The starting design was a 93-residue minibinder that laid its third and fourth helices across the strands and neighbouring loops of an SHSP domain-containing protein from Actinomycetota.

Target: MARPVTMPMDAYEREGAFWVHLDLPGIDPDSIDLSVEQNVLTVRAERPAPDAGESEMVVAERPYGVFRRQLFLGETLDVERIEAGYATGVLTVEIPVAEEAKPRKIEISHAEERKVLAG

Starting binder: GLSREEVREILEELIKEYAKNDEVDEDKLREIFKNITGITINEIFDILEDVAYDLGLMDYVDGFSVAIVKFLKENAKELGIDPNKPPFPPSNQ

Structure prediction before any mutation:
């Protein structure tokens, strides 16, 4: 089993939101697991090991196995309105800045609304 | 301050205890966060992941990471940490 892979990341604030971009090429977007707890964002995905069958690998430089990264998010972000999309091999996460930065009750309902059907 | 190897050793002790007893030794966490120089919170998470992989404790990483952040938020003033701006690039990039 390969050691967990850290995805390269850019992160910045723009126009009232915090943006995170993670390089995650060739991943089934439905397999990406995104969660937040106590302002810790956890991103997880998996790429299966390359399978050359009975052939010998000549070059095997692409990472495989578990892709994983955690980020501590600042408390000024409204994690209840986090949105994510995956396109061109990049996972993009948008987290709006809360207008008042107030604590909120968090009710997590995922699955139906959060994915972009694109590849 | 603490070297990366010393931080790794403390994190090893911490995650083993967390996995065994569901407990976090706040004195050891305080030792890390009062004594590191040039190591960010994101780097702590990276070291923890390496430690957990080597120990076969990956199932505990998510919960332990949350416990670390809870400790940091509860002790932010003592530790000189701004919980609104974690130590990765500021929001004004």
């Amino acid at each position: 089993m390969a050691r967990p892979v850290t995805m390269p990341m850019d992160a910045y604030e723009r126009e009232g939101a915090f943006w995170v971009h993670l390089d995650l090429p060739g991943i089934d977007p439905d397999s990406i697991d995104l969660s937040v707890e106590q302002n810790v964002l956890t991103v997880r995905a998996e790429r299966p090991a390359p399978d050359a069958g009975e052939s010998e690998m000549v070059v095997a430089e692409r990472p495989y196995g578990v892709f994983r990264r955690q980020l501590f998010l600042g408390e000024t972000l409204d994690v209840e309105r986090i949105e994510a999309g995956y396109a061109t091999g990049v996972l993009t996460v948008e987290i709006p800045v809360a207008e008042e930065a107030k604590p909120r009750k968090i009710e997590i309902s995922h699955a139906e609304e959060r994915k972009v059907l694109a590849g | 301050g603490l070297s990366r190897e010393e931080v790794r050793e403390i994190l090893e002790e911490l995650i083993k205890e967390y996995a065994k007893n569901d407990e976090v030794d706040e004195d050891k966490l305080r030792e890390i966060f009062k004594n590191i120089t040039g190591i960010t919170i994101n780097e702590i998470f990276d070291i923890l992941e390496d430690v957990a992989y080597d120990l076969g404790l990956m199932d505990y990483v998510d919960g332990f990471s949350v416990a670390i952040v809870k400790f940091l938020k509860e002790n932010a003033k003592e530790l000189g940490i701004d919980p609104n701006k974690p130590p990765f690039p500021p929001s004004n990039q």

The binder's acidic side chains paired with target Arg3, Arg44 and Arg68, while its Ile41, Phe45 and Val69 gathered around target Phe72. All structures and binding outcomes here were computed, not measured. Each trial altered the best design so far, called the parent.

## Trial 1: Asp62Glu

Binder Asp62, in helix 4, formed salt bridges with target Arg44 and Arg68. The bottom line on Asp62Glu was poorer predicted binding. The variant could not be placed reliably. Since glutamate keeps the charge, its extra length may have been the problem.

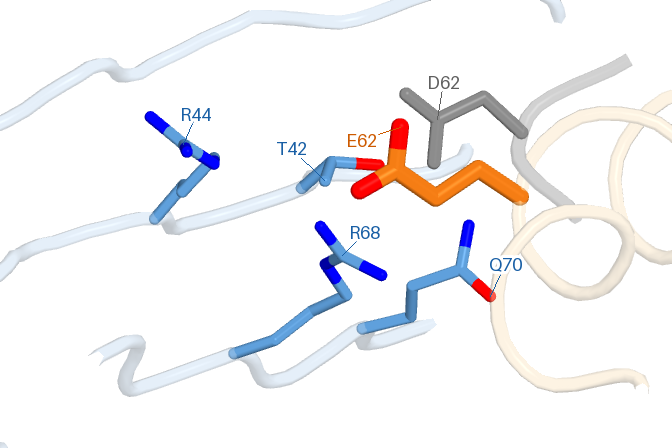
Asp62Glu near target Arg44 and Arg68, with the old side chain gray, the new one orange and target residues blue. These views use one predicted model apiece and draw its polar contacts as dashes; the text counts only contacts that most of the models share.

## Trial 2: Gln93Met

Gln93, the binder's last residue, had no lasting contact with the target. Gln93Met was predicted to leave the binder holding on about as tightly. Methionine found no steady partner either, which probably explains the indifference, and the swap was not kept.

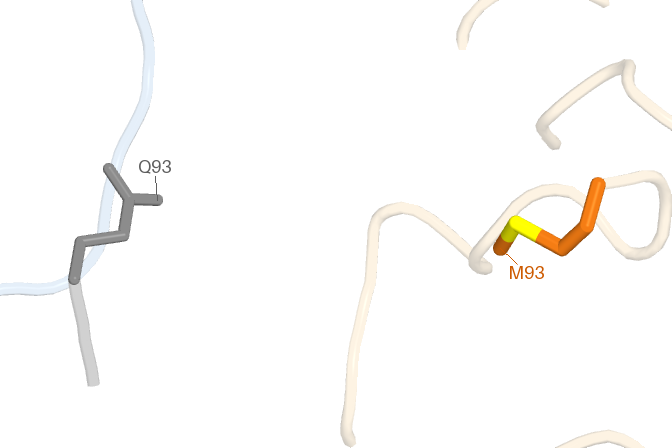
Gln93Met, with the old binder overlaid on the new pose and no target residue close enough to draw.

## Trial 3: Asp62Tyr

Tyrosine replaced the binder aspartate that bridged target Arg44 and Arg68. The computed consequence was greatly weakened binding. No dependable pose emerged, but a bulky, neutral ring seems a poor substitute for a small acid beside two positive charges.

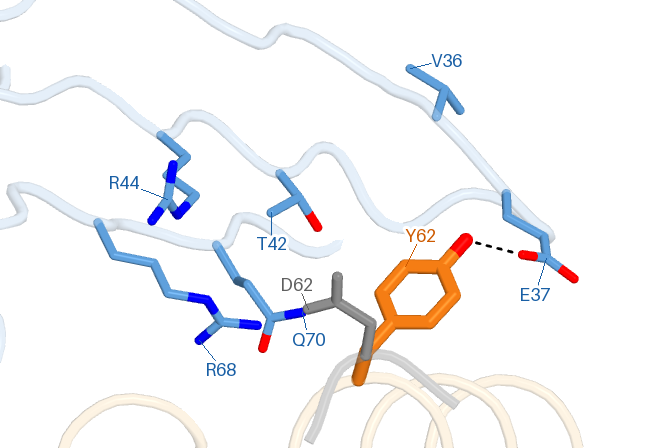
Asp62Tyr near target Glu37, Arg44 and Arg68.

## Trial 4: Asp62Glu, Pro86Thr, Ser91Tyr, Gln93Trp

The binder's arginine-pairing Asp62 changed along with three loop residues: Pro86, which grazed target Phe72 and Gly74, and Ser91 and Gln93, which had no stable contacts. Versus the parent, this variant was predicted to be the weaker binder. Its placement was uncertain. Asp62Glu alone could account for the loss, leaving the loop swaps' effects unknown.

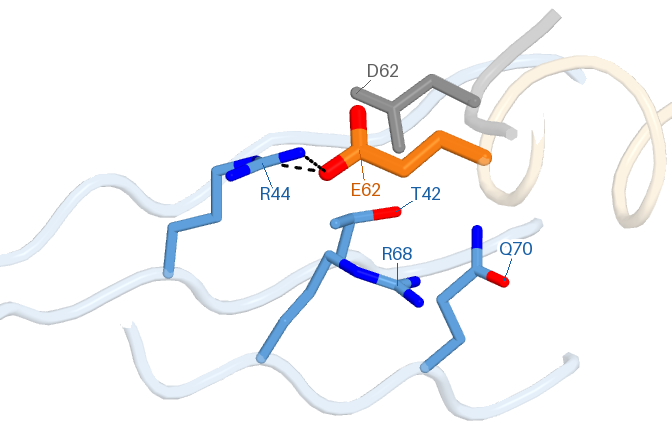
Asp62Glu from the combined variant, near target Arg44 and Arg68.

## Trial 5: Pro83Leu

Pro83, in a binder loop, only brushed target Phe72, Gly74 and Glu75. The verdict on Pro83Leu was improved predicted binding, and the variant became the parent.

Leucine nestled against target Phe72 and Glu75 and formed a backbone-to-backbone hydrogen bond with Glu75. It probably helped by offering both more hydrophobic reach and a backbone NH, which proline lacks. The gain came despite two lost salt bridges, from binder Asp54 to target Arg3 and from binder Lys73 to target Glu75.

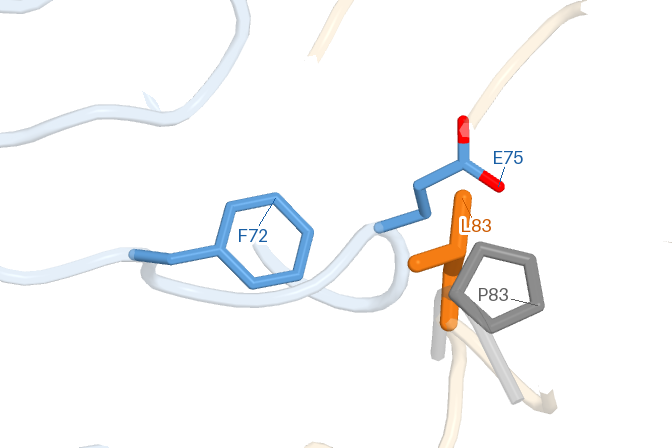
Pro83Leu beside target Phe72 and Glu75.

## Trial 6: Lys73Val

Binder Lys73, in helix 4, hydrogen-bonded to target Gln38 and Asn39 and lay against Glu75. Lys73Val was predicted to loosen the binder's hold. Valine merely skimmed target Glu75, and its inability to make those hydrogen bonds likely outweighed new contacts elsewhere, including a salt bridge from binder Asp46 to target Arg69.

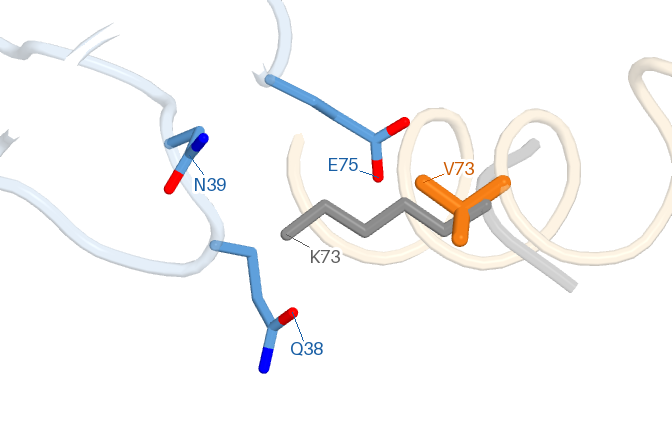
Lys73Val beside target Gln38, Asn39 and Glu75.

## Trial 7: Asp62Ala

Binder Asp62 still paired with target Arg44 and Arg68 in this parent. The modelled consequence of Asp62Ala was weakened binding. Alanine lost both bridges and only grazed target Gln70, suggesting that a small side chain was not enough without the charge.

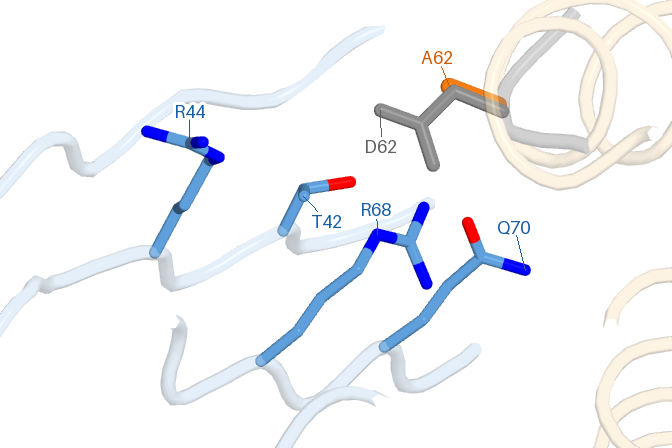
Asp62Ala near target Arg44, Arg68 and Gln70.

## Trial 8: Asn84Ser

Asn84, next to the new leucine in the binder loop, rested against target Thr76. Compared with the parent, the Asn84Ser variant was the stronger binder in the predictions, and it was carried forward.

Ser84 made backbone hydrogen bonds with target Glu75 and Thr76. Binder Lys85 gained a salt bridge to target Glu13, binder Pro86 settled against target Leu73, and binder Asp54 regained target Arg3. The smaller side chain may have let the whole loop lie closer.

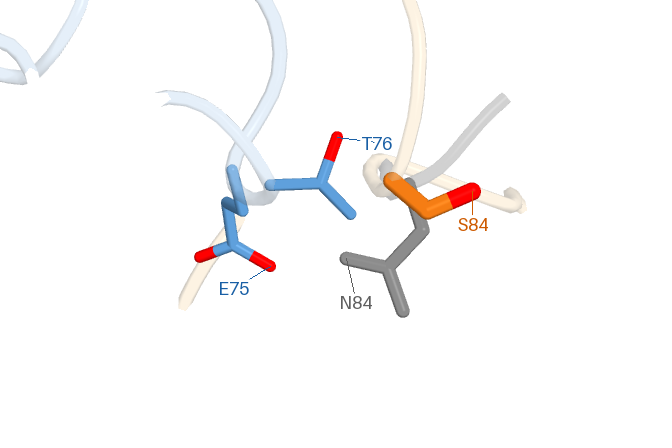
Asn84Ser beside target Glu75 and Thr76.

## Trial 9: Asp62Glu

With both loop swaps in place, glutamate again replaced the binder aspartate bridging target Arg44 and Arg68. The upshot was poorer computed binding. Glu62 kept its bridge to target Arg68 and leaned on Thr42 but lost Arg44, as though the longer chain put its charge out of position.

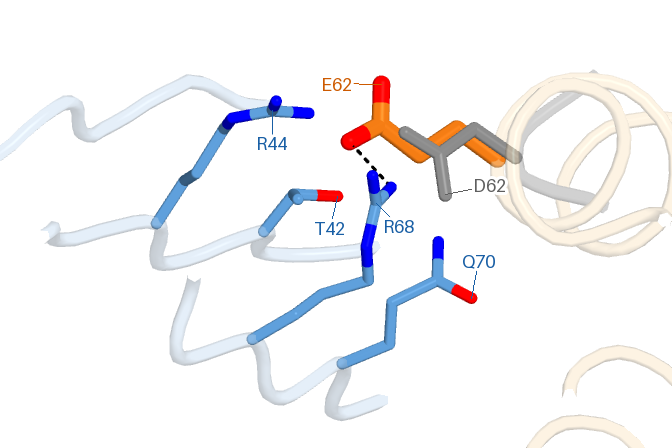
Asp62Glu among target Thr42, Arg44 and Arg68.

## Trial 10: Lys73Gln

Binder Lys73 hydrogen-bonded to target Gln38 and Asn39 and ran alongside Gln38 and Glu75. In the model, Lys73Gln left the binder gripping less tightly. Glutamine hydrogen-bonded to target Gln38 and Glu75 but missed Asn39. Together with the valine result, this suggested that lysine's reach, and perhaps its charge, mattered.

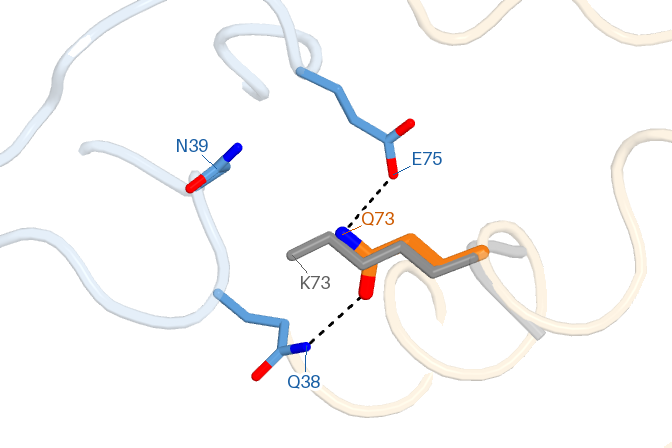
Lys73Gln beside target Gln38, Asn39 and Glu75.

## Trial 11: Val66Ile

Binder Val66, in helix 4, sat against target Glu37 and Gln38. The predicted consequence of Val66Ile was roughly preserved binding. Isoleucine touched the same two residues, so its extra carbon apparently added little, and the parent stayed.

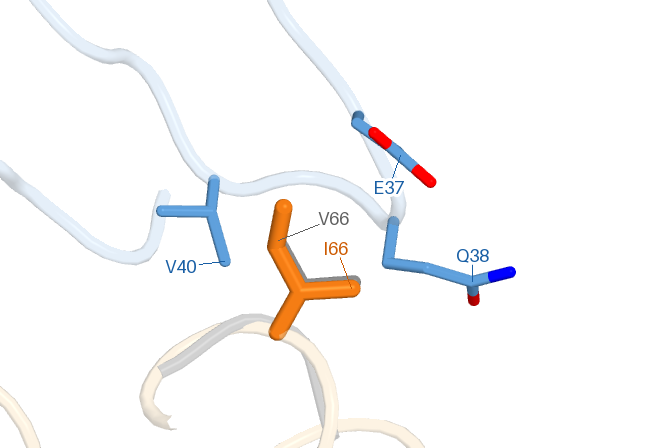
Val66Ile near target Glu37, Gln38 and Val40.

## Trial 12: Asp50Glu

Binder Asp50, in helix 3, formed a salt bridge with target Arg3. Against the parent, the Asp50Glu variant was modelled as the weaker binder. Glutamate made only glancing contact with that arginine, probably because its added length misplaced the charge.

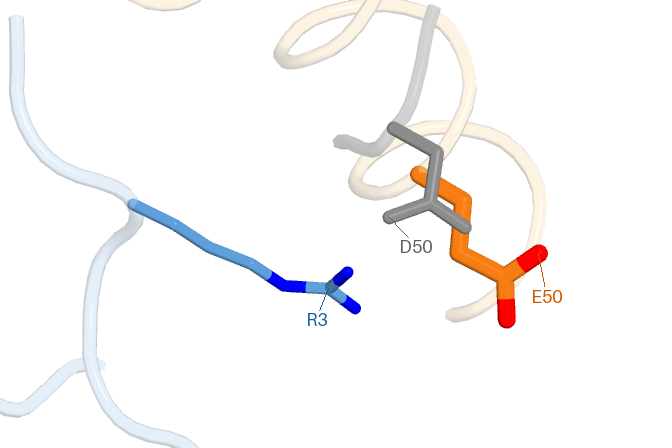
Asp50Glu beside target Arg3.

## Trial 13: Ile41Asp, Asp54Glu, Asp62Lys, Lys73His

In binder helix 3, Ile41 touched target Phe72 and Asp54 paired with target Arg3. In helix 4, Asp62 held target Arg44 and Arg68, and Lys73 bonded to target Gln38 and Asn39. The bottom line on swapping all four was far poorer predicted binding.

No trustworthy pose was found. A lysine facing arginines and an acid facing an aromatic ring are both plausible causes, though the blame cannot be divided.

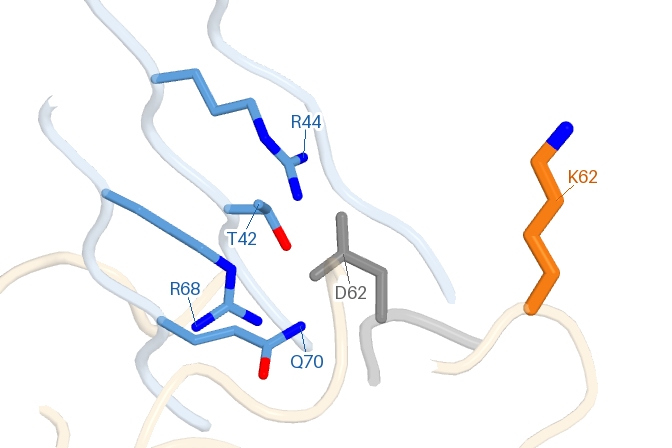
Asp62Lys near target Arg44 and Arg68, with the variant overlaid on the earlier design's pose.

## Trial 14: Asp46Glu, Glu49Asp, Asp62Glu, Val69Leu

In binder helix 3, Asp46 brushed target Arg69 and Glu49 paired with target Arg68. In helix 4, Asp62 bridged its two arginines and Val69 contacted target Gln38, Val40 and Phe72. Together, these swaps were predicted to leave the binder holding on much less tightly.

Glu46 and Asp49 kept the old contacts, but Leu69 lost target Gln38, and Glu62 rested on target Thr42 with neither salt bridge. The missing bridges probably contributed, although no swap was isolated here.

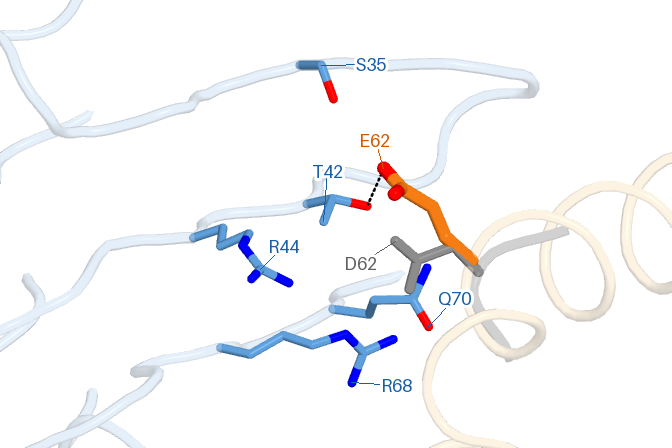
Asp62Glu from the combined variant, near target Thr42, Arg44 and Arg68.

## Trial 15: Thr40Ala, Ser65Gly, Val66Ile, Pro87Gln

Binder loop residues Thr40 and Pro87 had no steady target partners. In helix 4, Ser65 hydrogen-bonded to target Gln70, and Val66 lay against target Glu37 and Gln38. The computed consequence of the four swaps was strengthened binding, and all were kept.

Ala40 and Gln87 remained unengaged, Gly65 lightly touched target Val40 and Gln70, and Ile66 added target Val40. Elsewhere, binder Asn42 reached target Phe72, binder Phe45 reached target Leu71, and binder Asp62 gained a backbone hydrogen bond to target Gln70. Glycine may have let the helices settle closer, but the credit belongs to the group. Val66Ile alone had made little difference.

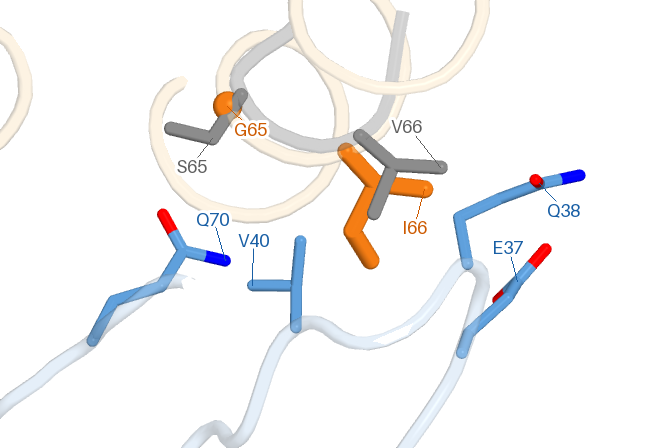
Val66Ile and Ser65Gly near target Glu37, Gln38, Val40 and Gln70.

## Trial 16: Asp62Glu

Binder Asp62 now touched target Thr42, bridged Arg44 and Arg68, and bonded through its backbone to Gln70. Versus the parent, the Asp62Glu variant was expected to be the weaker binder. Glutamate kept all those contacts, so they do not explain the result. Packing was lost between binder Asn42 and target Leu71 and between binder Lys70 and target Gln38, hinting that the longer side chain shifted the fit.

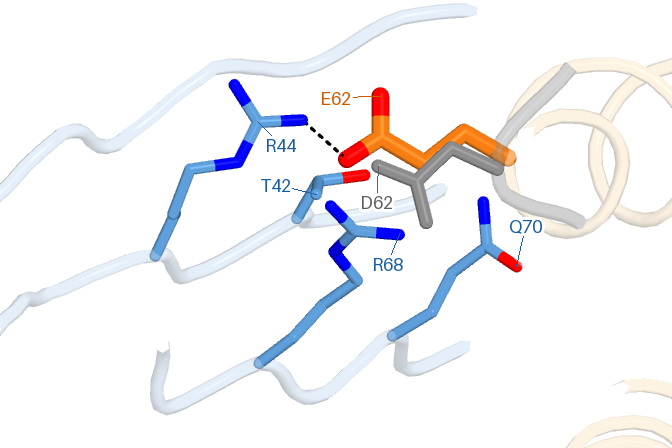
Asp62Glu among target Thr42, Arg44, Arg68 and Gln70.

## What this target wants

The best design came from trial 15 and was predicted to bind far better than the start, with a confidently modelled interface. It carried Thr40Ala, Ser65Gly, Val66Ile, Pro83Leu, Asn84Ser and Pro87Gln.

Final binder: GLSREEVREILEELIKEYAKNDEVDEDKLREIFKNITGIAINEIFDILEDVAYDLGLMDYVDGFGIAIVKFLKENAKELGIDLSKPQFPPSNQ

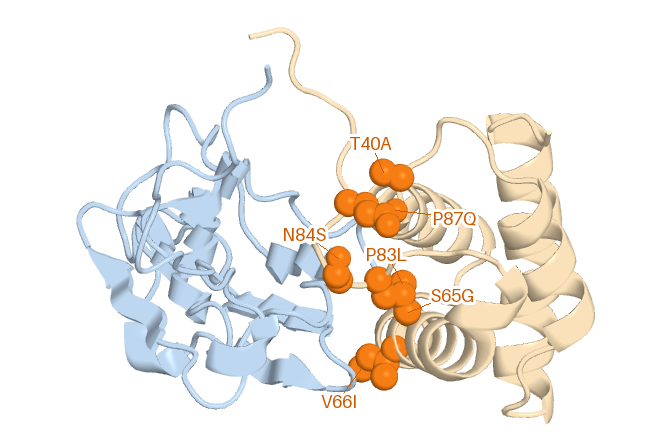
The final complex, with the target pale blue, the binder pale orange and side chains that differ from the start as orange spheres.

The predictions favored short acids facing the target's arginines: binder Asp62 for Arg44 and Arg68, and binder Asp50 for Arg3, supported by the binder's Glu49 and Asp54. They also favored a long lysine at binder position 73, reaching target Gln38 and Asn39.

The hydrophobic centre came from binder Ile41, Phe45, Ile66, Val69 and Leu83, covering target Val40 and Phe72. Beside it, the predictions preferred leucine and a small serine at binder positions 83 and 84, whose backbone bonded to target Glu75 and Thr76. Binder Gly65 and Ile66 were favored only as part of a group.

The changes to avoid, by these predictions, were lengthening binder Asp50, trading Lys73 for a shorter neutral residue, and giving position 62 extra length or taking away its negative charge.